A nanobody against a DUF1492 domain-containing protein

The starting design was a 124-residue nanobody (VHH), modelled with all three CDR loops against a mostly helical face of a DUF1492 domain-containing protein from Peptoniphilus. All structures and binding effects here were computed, not measured.

Target sequence: MTKKEFREIIYLDHLINSKLRLLDNLKSSRLQVKGMQLKSDVVQVSKQGNKQEDLIIRILDLEKEITKDIDKLIREKKKAKTIIDKLDGPYKVIMSMRYLECMKWEEIAYRLDYSIQAVYKIHGQALKRVE

Starting design: QVQLQESGGGLVQAGGSLRLSCAASGRTDRIIRMGWFRQAPGKEREFVATVLWIGGSTVYADFVKGRFTLSRDNAKNMVYLQMNSLKPEDTAVYYCGAILRHERGAISEGGYYWGQGTQVTVSS

Predicted structure:
Amino acid sequence: MTKKEFREIIYLDHLINSKLRLLDNLKSSRLQVKGMQLKSDVVQVSKQGNKQEDLIIRILDLEKEITKDIDKLIREKKKAKTIIDKLDGPYKVIMSMRYLECMKWEEIAYRLDYSIQAVYKIHGQALKRVE
Amino acid sequence: QVQLQESGGGLVQAGGSLRLSCAASGRTDRIIRMGWFRQAPGKEREFVATVLWIGGSTVYADFVKGRFTLSRDNAKNMVYLQMNSLKPEDTAVYYCGAILRHERGAISEGGYYWGQGTQVTVSS
């Protein structure tokens, strides 16, 4: 795997997290529209009914996207794990923390009691060993 | 972390039915996806059915062909697998699996957390 392919794991994880937040927001908006429909007269009901149908379609489409993205991320992490498992010592540890756990650089440095510059250096060397 | 406890497996004749249950405990507030996989001896664990916890949408493996139905009870943190028209080929250990949201990301390390499994044996 290339450096770009490893970075795509991190981007996909962030994308899934963002879509999960969006899904939660859309579900909250659907509940708000439903509450309005309970309070509305006949004229407003037809207009609110169209909004509810639109939200349902968007929620279902987003759920399909999230499902596919999760499956892709699991596949990419399995590929990465096979490669990372061939590394030893701090190379394996840092690559596992970064790409399998999707851990931020600052947290990796904190947990290993390394400077962030040392983490970046070890990471750079690990990438050369797997490319 | 989450603990998953399967139940409802057993021996059944071909054409019969079983209902599997899985109870989740621990960090159940983090569950984003939960469902069922199965593993026959000497084979890799294969997907059966999952549900996206927030939205409730379900996905089934092609071999299910409408014979199995996944349902859930959010209040109890339970998923169920109703298995109908069982075939000898369905004989396997059935594992409940859950994907948890990482505190800082979408998916925790390793993907799925697994239960201990429950044996389903379908006799001809």

Numbering runs sequentially along each chain, without an antibody scheme. In CDR1, Ile32 rested on target Leu20, while Arg33 lay against target Ile70 and formed a salt bridge with Asp71. CDR2 met target Leu23, Lys27, Glu63 and Ile66. CDR3 covered target Asp13, Ile16 and Asn17, and reached Leu73, Ile74, Lys77 and Glu101. Each mutant was compared with the parent sequence, meaning the best design up to that point.

1. The predicted outcome of Arg33→Phe in CDR1 was a large loss of binding. A phenyl ring cannot replace arginine's salt bridge to target Asp71, which may explain why the mutant could not be placed reliably.

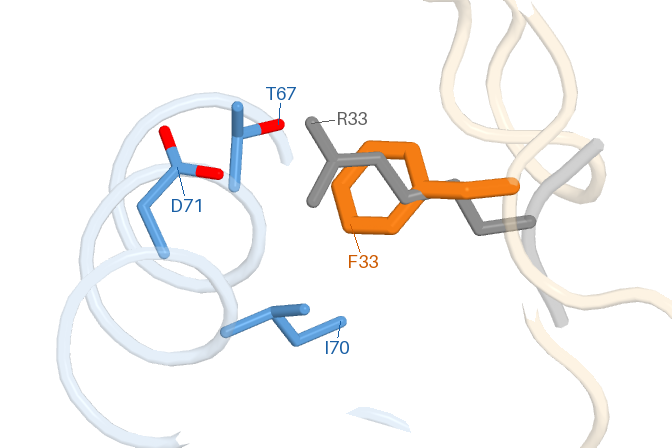
Arg33→Phe near target Thr67, Ile70 and Asp71, with the old side chain gray, the new one orange and target residues blue. The close-ups each come from a single predicted structure, whose polar contacts are dashed; some don't hold up in repeat predictions, and the text doesn't count them.

2. With Ile54→Gln swapped into CDR2, the nanobody ended up a stronger predicted binder. Isoleucine's packing against target Leu23 and Lys27 disappeared, but the backbone hydrogen bond to Lys27 survived. Binder Ser57 gained a backbone hydrogen bond to target Glu63, and binder Ile99 met target Ile74, so the benefit may have been indirect. This mutant became the parent sequence.

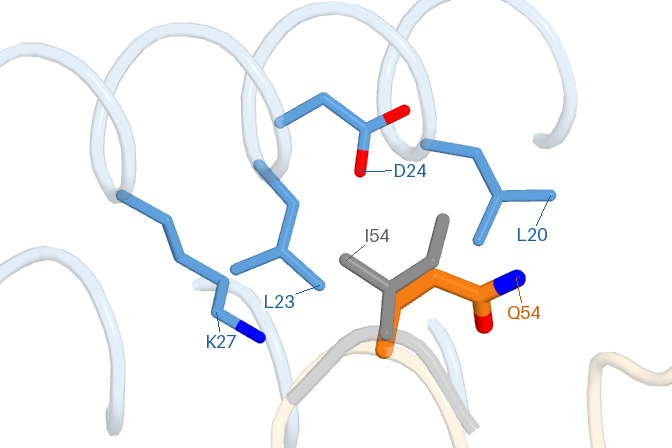
Ile54→Gln near target Leu23, Asp24 and Lys27.

3. The expected effect of Ser57→Gly/Arg104→Asp on affinity was severely detrimental. In CDR2, glycine removed a side chain that had hydrogen-bonded to target Glu63. In CDR3, aspartate might have eased repulsion from target Arg111, but it brought its own charge to a region with acidic residues. No dependable complex emerged, and the two effects could not be separated.

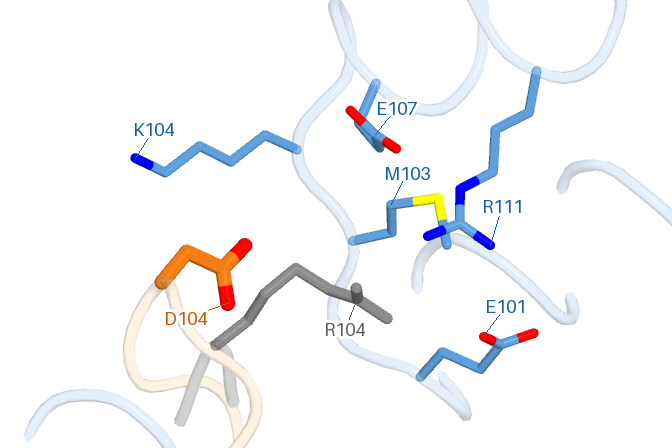
Arg104→Asp near target Glu101, Glu107 and Arg111.

4. Calculations indicated that Gly110→Tyr in CDR3 disfavored complex formation. Glycine had made no lasting contact, whereas tyrosine leaned on target Lys81, and binder Ile107 gained contact with target Ile16. However, binder Arg33 lost a hydrogen bond that it made to the backbone of target Thr67 in the parent sequence, perhaps outweighing those gains.

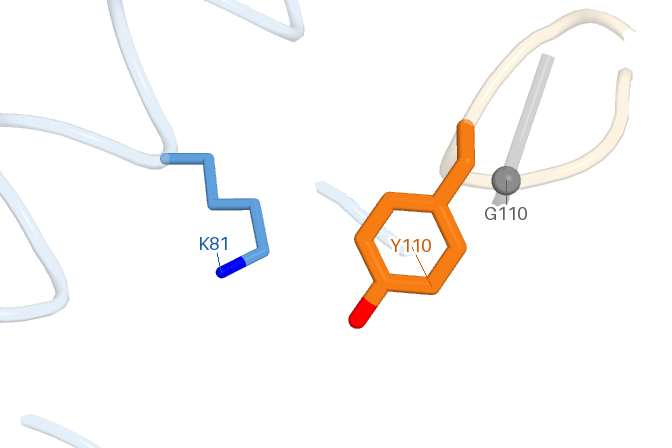
Gly110→Tyr beside target Lys81.

5. Gly56→Tyr/Arg101→Leu resulted in a large predicted loss of binding. Gly56 in CDR2 had only grazed target Glu63, and Arg101 in CDR3 had only brushed target Asn17 and Leu20. The mutant had no trustworthy placement, and such light contacts did not explain the loss.

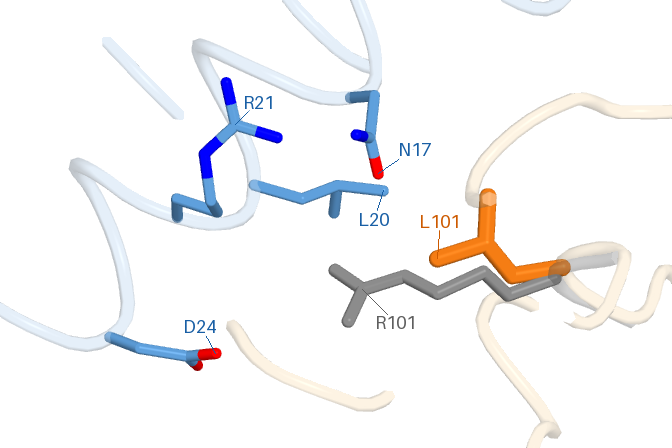
Arg101→Leu laid onto the earlier design's pose, near target Asn17, Leu20 and Arg21.

6. With Gly56→Arg in CDR2, the nanobody was predicted to bind much like the parent sequence. Arg56 made a backbone hydrogen bond to target Glu63, and binder Arg101 gained a hydrogen bond to target Asn17. The new positive charge lay near target Arg30, possibly cancelling the benefit. The substitution was not kept.

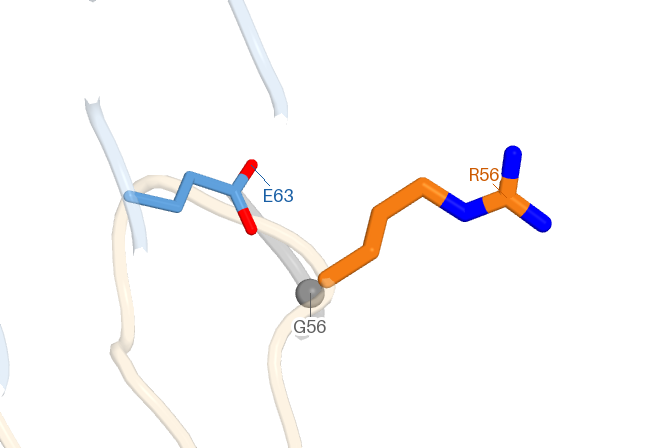
Gly56→Arg beside target Glu63.

7. The effect of Gly105→Gln/Tyr112→Asp, both in CDR3, on computed affinity was detrimental. Gln105 lost glycine's faint contacts with target Asp13 and Asn17. Tyr112 had covered target Ile74, whereas Asp112 formed a salt bridge with target Arg30 in a different binding pose. That bridge apparently did not make up for leaving the original arrangement.

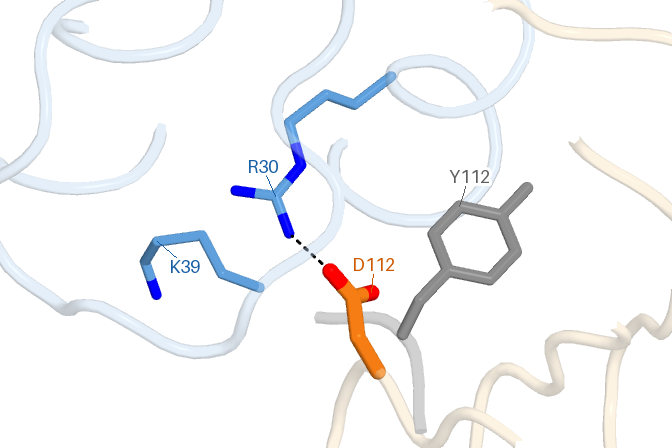
Tyr112→Asp near target Arg30 and Lys39, with the old binder laid onto the new pose.

8. Calculations indicated that Gly56→His/Gly105→Lys strongly disfavored the complex. His56 hydrogen-bonded to target Glu63 through backbone and side chain, but Lys105 found no stable partner, and the nanobody shifted. Despite some new contacts elsewhere, binder Ile32 left target Leu20 and binder Ala106 lost its hold on target Asp13. The shift probably cost more than the new bonds supplied.

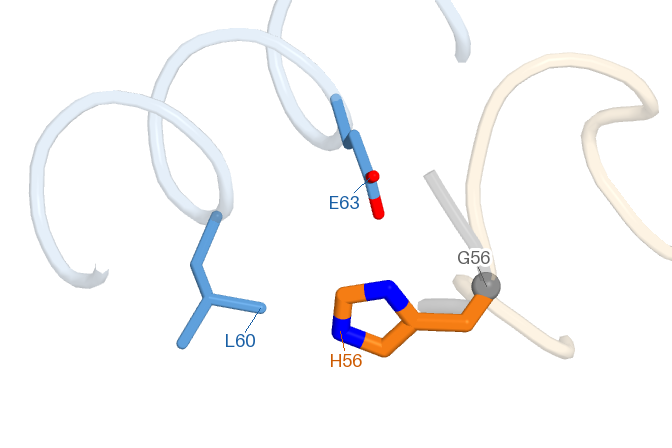
Gly56→His near target Leu60 and Glu63.

9. The predicted outcome of Tyr112→Val in CDR3 was a steep drop in binding. Valine is hydrophobic but was probably too short to cover target Ile74 as the ring had. The mutant's position on the target remained uncertain.

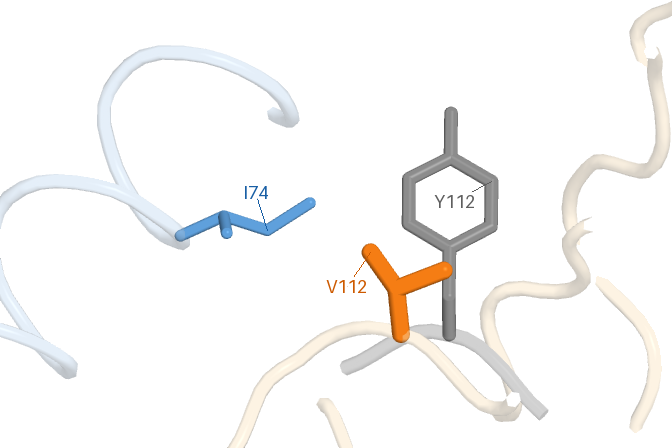
Tyr112→Val beside target Ile74.

10. Swapping in Ile32→Ala in CDR1 gave a much weaker predicted binder. Isoleucine had supplied a hydrophobic partner for target Leu20, which a lone methyl group would struggle to reach. No convincing complex was found.

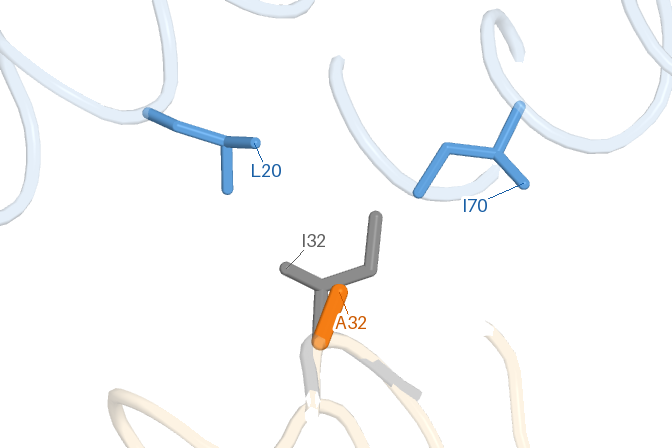
Ile32→Ala laid onto the earlier design's pose, near target Leu20 and Ile70.

11. For Ile107→Ala in CDR3, the expected effect on affinity was highly detrimental. Ile107 had hydrogen-bonded through its backbone to target Asp13 and Lys77, with its side chain against Ile70 and Leu73. Alanine retained the backbone groups yet gave no reliable pose, suggesting that hydrophobic bulk helped seat the loop.

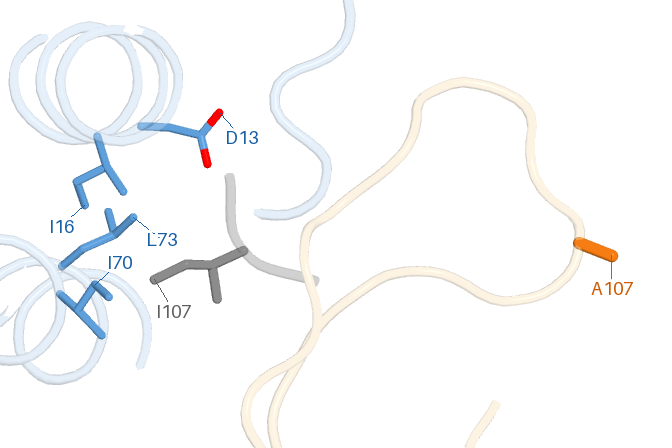
Ile107→Ala laid onto the earlier design's pose, near target Asp13, Ile70 and Leu73.

12. By calculation, Arg33→Gly strongly disfavored complex formation. It removed the side chain that had engaged target Thr67, Ile70 and Asp71, and may also have loosened CDR1. The binding geometry was left unresolved.

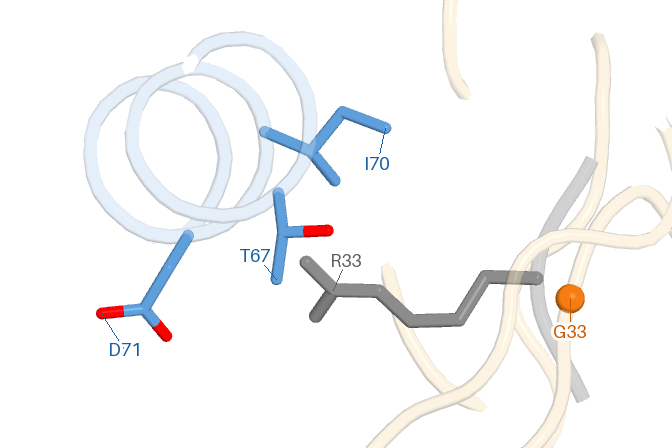
Arg33→Gly near target Thr67, Ile70 and Asp71.

13. Arg33→Leu led to a large predicted loss of binding, with no credible placement. Leucine offered hydrophobic surface for target Ile70, but nothing for Asp71 or the Thr67 backbone. Together with phenylalanine and glycine, it suggested that arginine's charged, hydrogen-bonding tip mattered here.

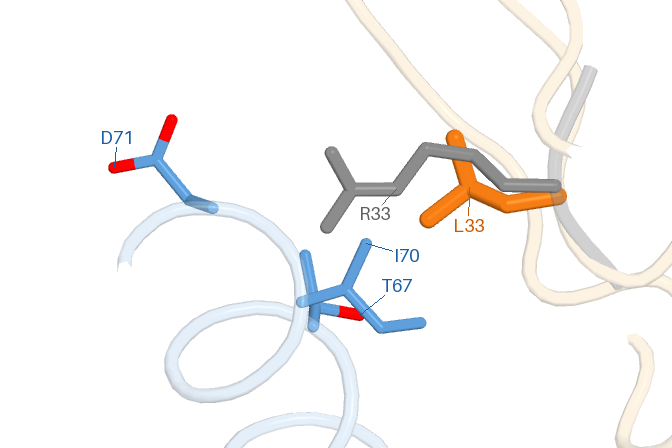
Arg33→Leu near target Thr67, Ile70 and Asp71.

14. With Gly55→Tyr/Gly56→Lys in CDR2, the nanobody ended up far weaker in predicted binding. Both glycines had skimmed target Glu63, and Gly55 also lay near target Leu23 and Lys27. The mutant could not be positioned with confidence. Two large side chains may have crowded the interface or strained the turn.

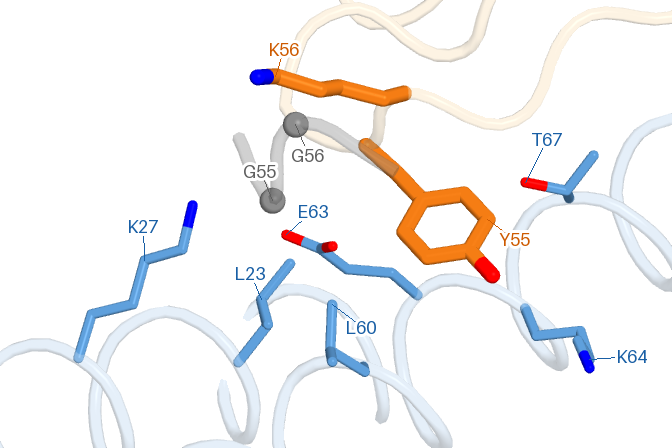
Gly55→Tyr/Gly56→Lys near target Leu23, Lys27, Leu60 and Glu63.

15. The effect of Gly55→Tyr alone on modelled affinity was also severely detrimental. The ring settled against target Leu23, Lys27 and Glu63 and hydrogen-bonded to Asp24. Meanwhile, binder Arg33 lost its contacts with target Thr67 and Ile70, and binder Ile107 lost its backbone bond to target Asp13. A richer local fit seemingly came at the expense of the anchors in other loops.

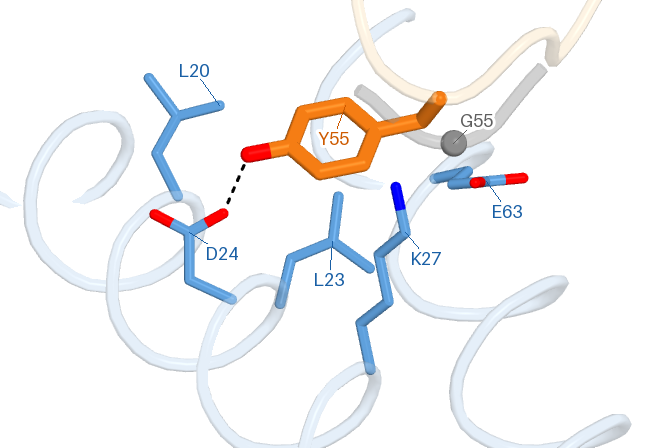
Gly55→Tyr near target Leu23, Asp24, Lys27 and Glu63.

16. Calculations indicated that Ser57→Tyr/Glu109→Pro strongly favored complex formation. In CDR2, Tyr57 gave up serine's side-chain hydrogen bond to target Glu63, kept the backbone one, and spread across Leu60, Glu63, Lys64 and Thr67. In CDR3, Pro109 nestled against target Leu100 and Glu101, replacing a loosely engaged glutamate that Glu101 may have repelled. Nearby, binder Ala106 traded target Asp13 and Ile16 for Glu101, and binder Gly105 gained a backbone hydrogen bond to target Asn17. Neither substitution could be credited alone, and both entered the parent sequence.

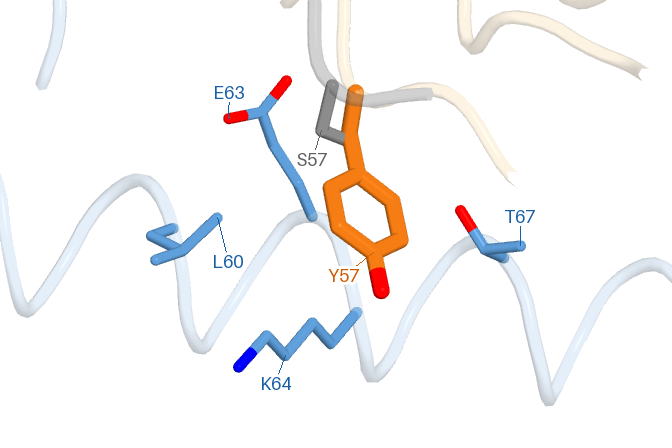
Ser57→Tyr near target Leu60, Glu63, Lys64 and Thr67.

17. The predicted outcome of Gly110→Tyr on this parent sequence was a gain in binding. Where glycine had lacked a partner, tyrosine lay against target Lys81 and Leu100 and hydrogen-bonded to Glu101, while binder Ile99 gained contact with target Ile70. In mutant 4, the same ring had reached only Lys81. The neighboring Pro109 may have positioned it better, although Tyr57 had also arrived in between. The substitution was kept.

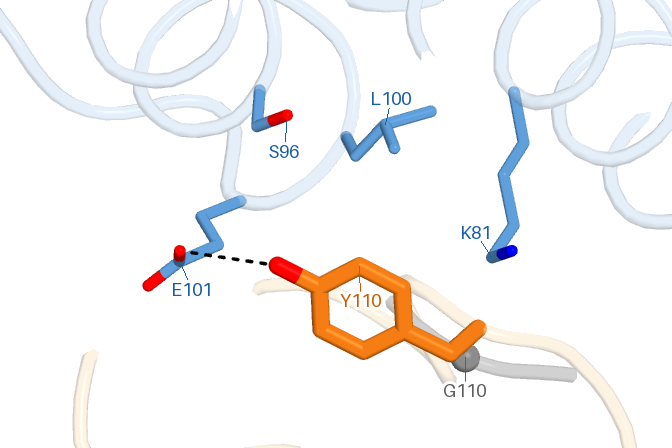
Gly110→Tyr near target Lys81, Ser96, Leu100 and Glu101.

The best design overall carried Ile54→Gln/Ser57→Tyr/Glu109→Pro/Gly110→Tyr. It was predicted to bind far better than the starting design, with a confidently modelled interface.

Final design: QVQLQESGGGLVQAGGSLRLSCAASGRTDRIIRMGWFRQAPGKEREFVATVLWQGGYTVYADFVKGRFTLSRDNAKNMVYLQMNSLKPEDTAVYYCGAILRHERGAISPYGYYWGQGTQVTVSS

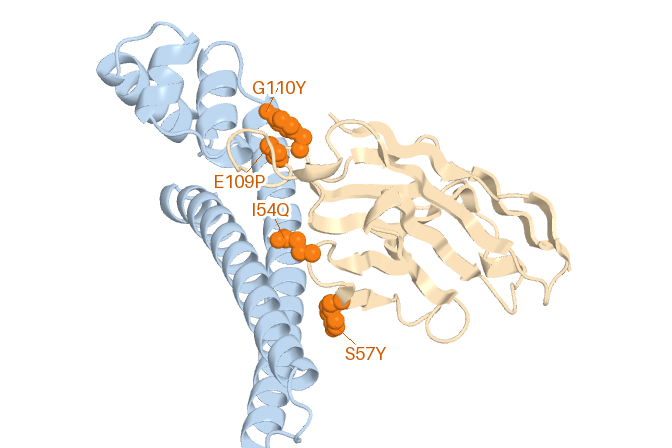
The whole final complex, with the target pale blue, the binder pale orange and side chains that differ from the start as orange spheres.

The predictions favored a binder that covered this target's exposed hydrophobic residues with large side chains: Ile32 on target Leu20, and Ile107 on target Ile16 and Leu73. They also favored keeping Tyr112, although binder Ile99 was the residue covering target Ile74 in the final complex. Position 33 called for arginine, which combined packing against target Ile70 with polar bonds to Thr67 and Asp71.

Around these anchors, the predictions favored Gln54, Tyr57 together with Pro109, and, in that background, Tyr110 reaching target Leu100 and Glu101. They argued against shrinking the anchors or putting tyrosine at binder position 55, and no mutant replacing Gly56 or Gly105 improved on its parent sequence. New contacts tended to raise predicted affinity only when Ile32, Arg33 and Ile107 kept their hold on the target.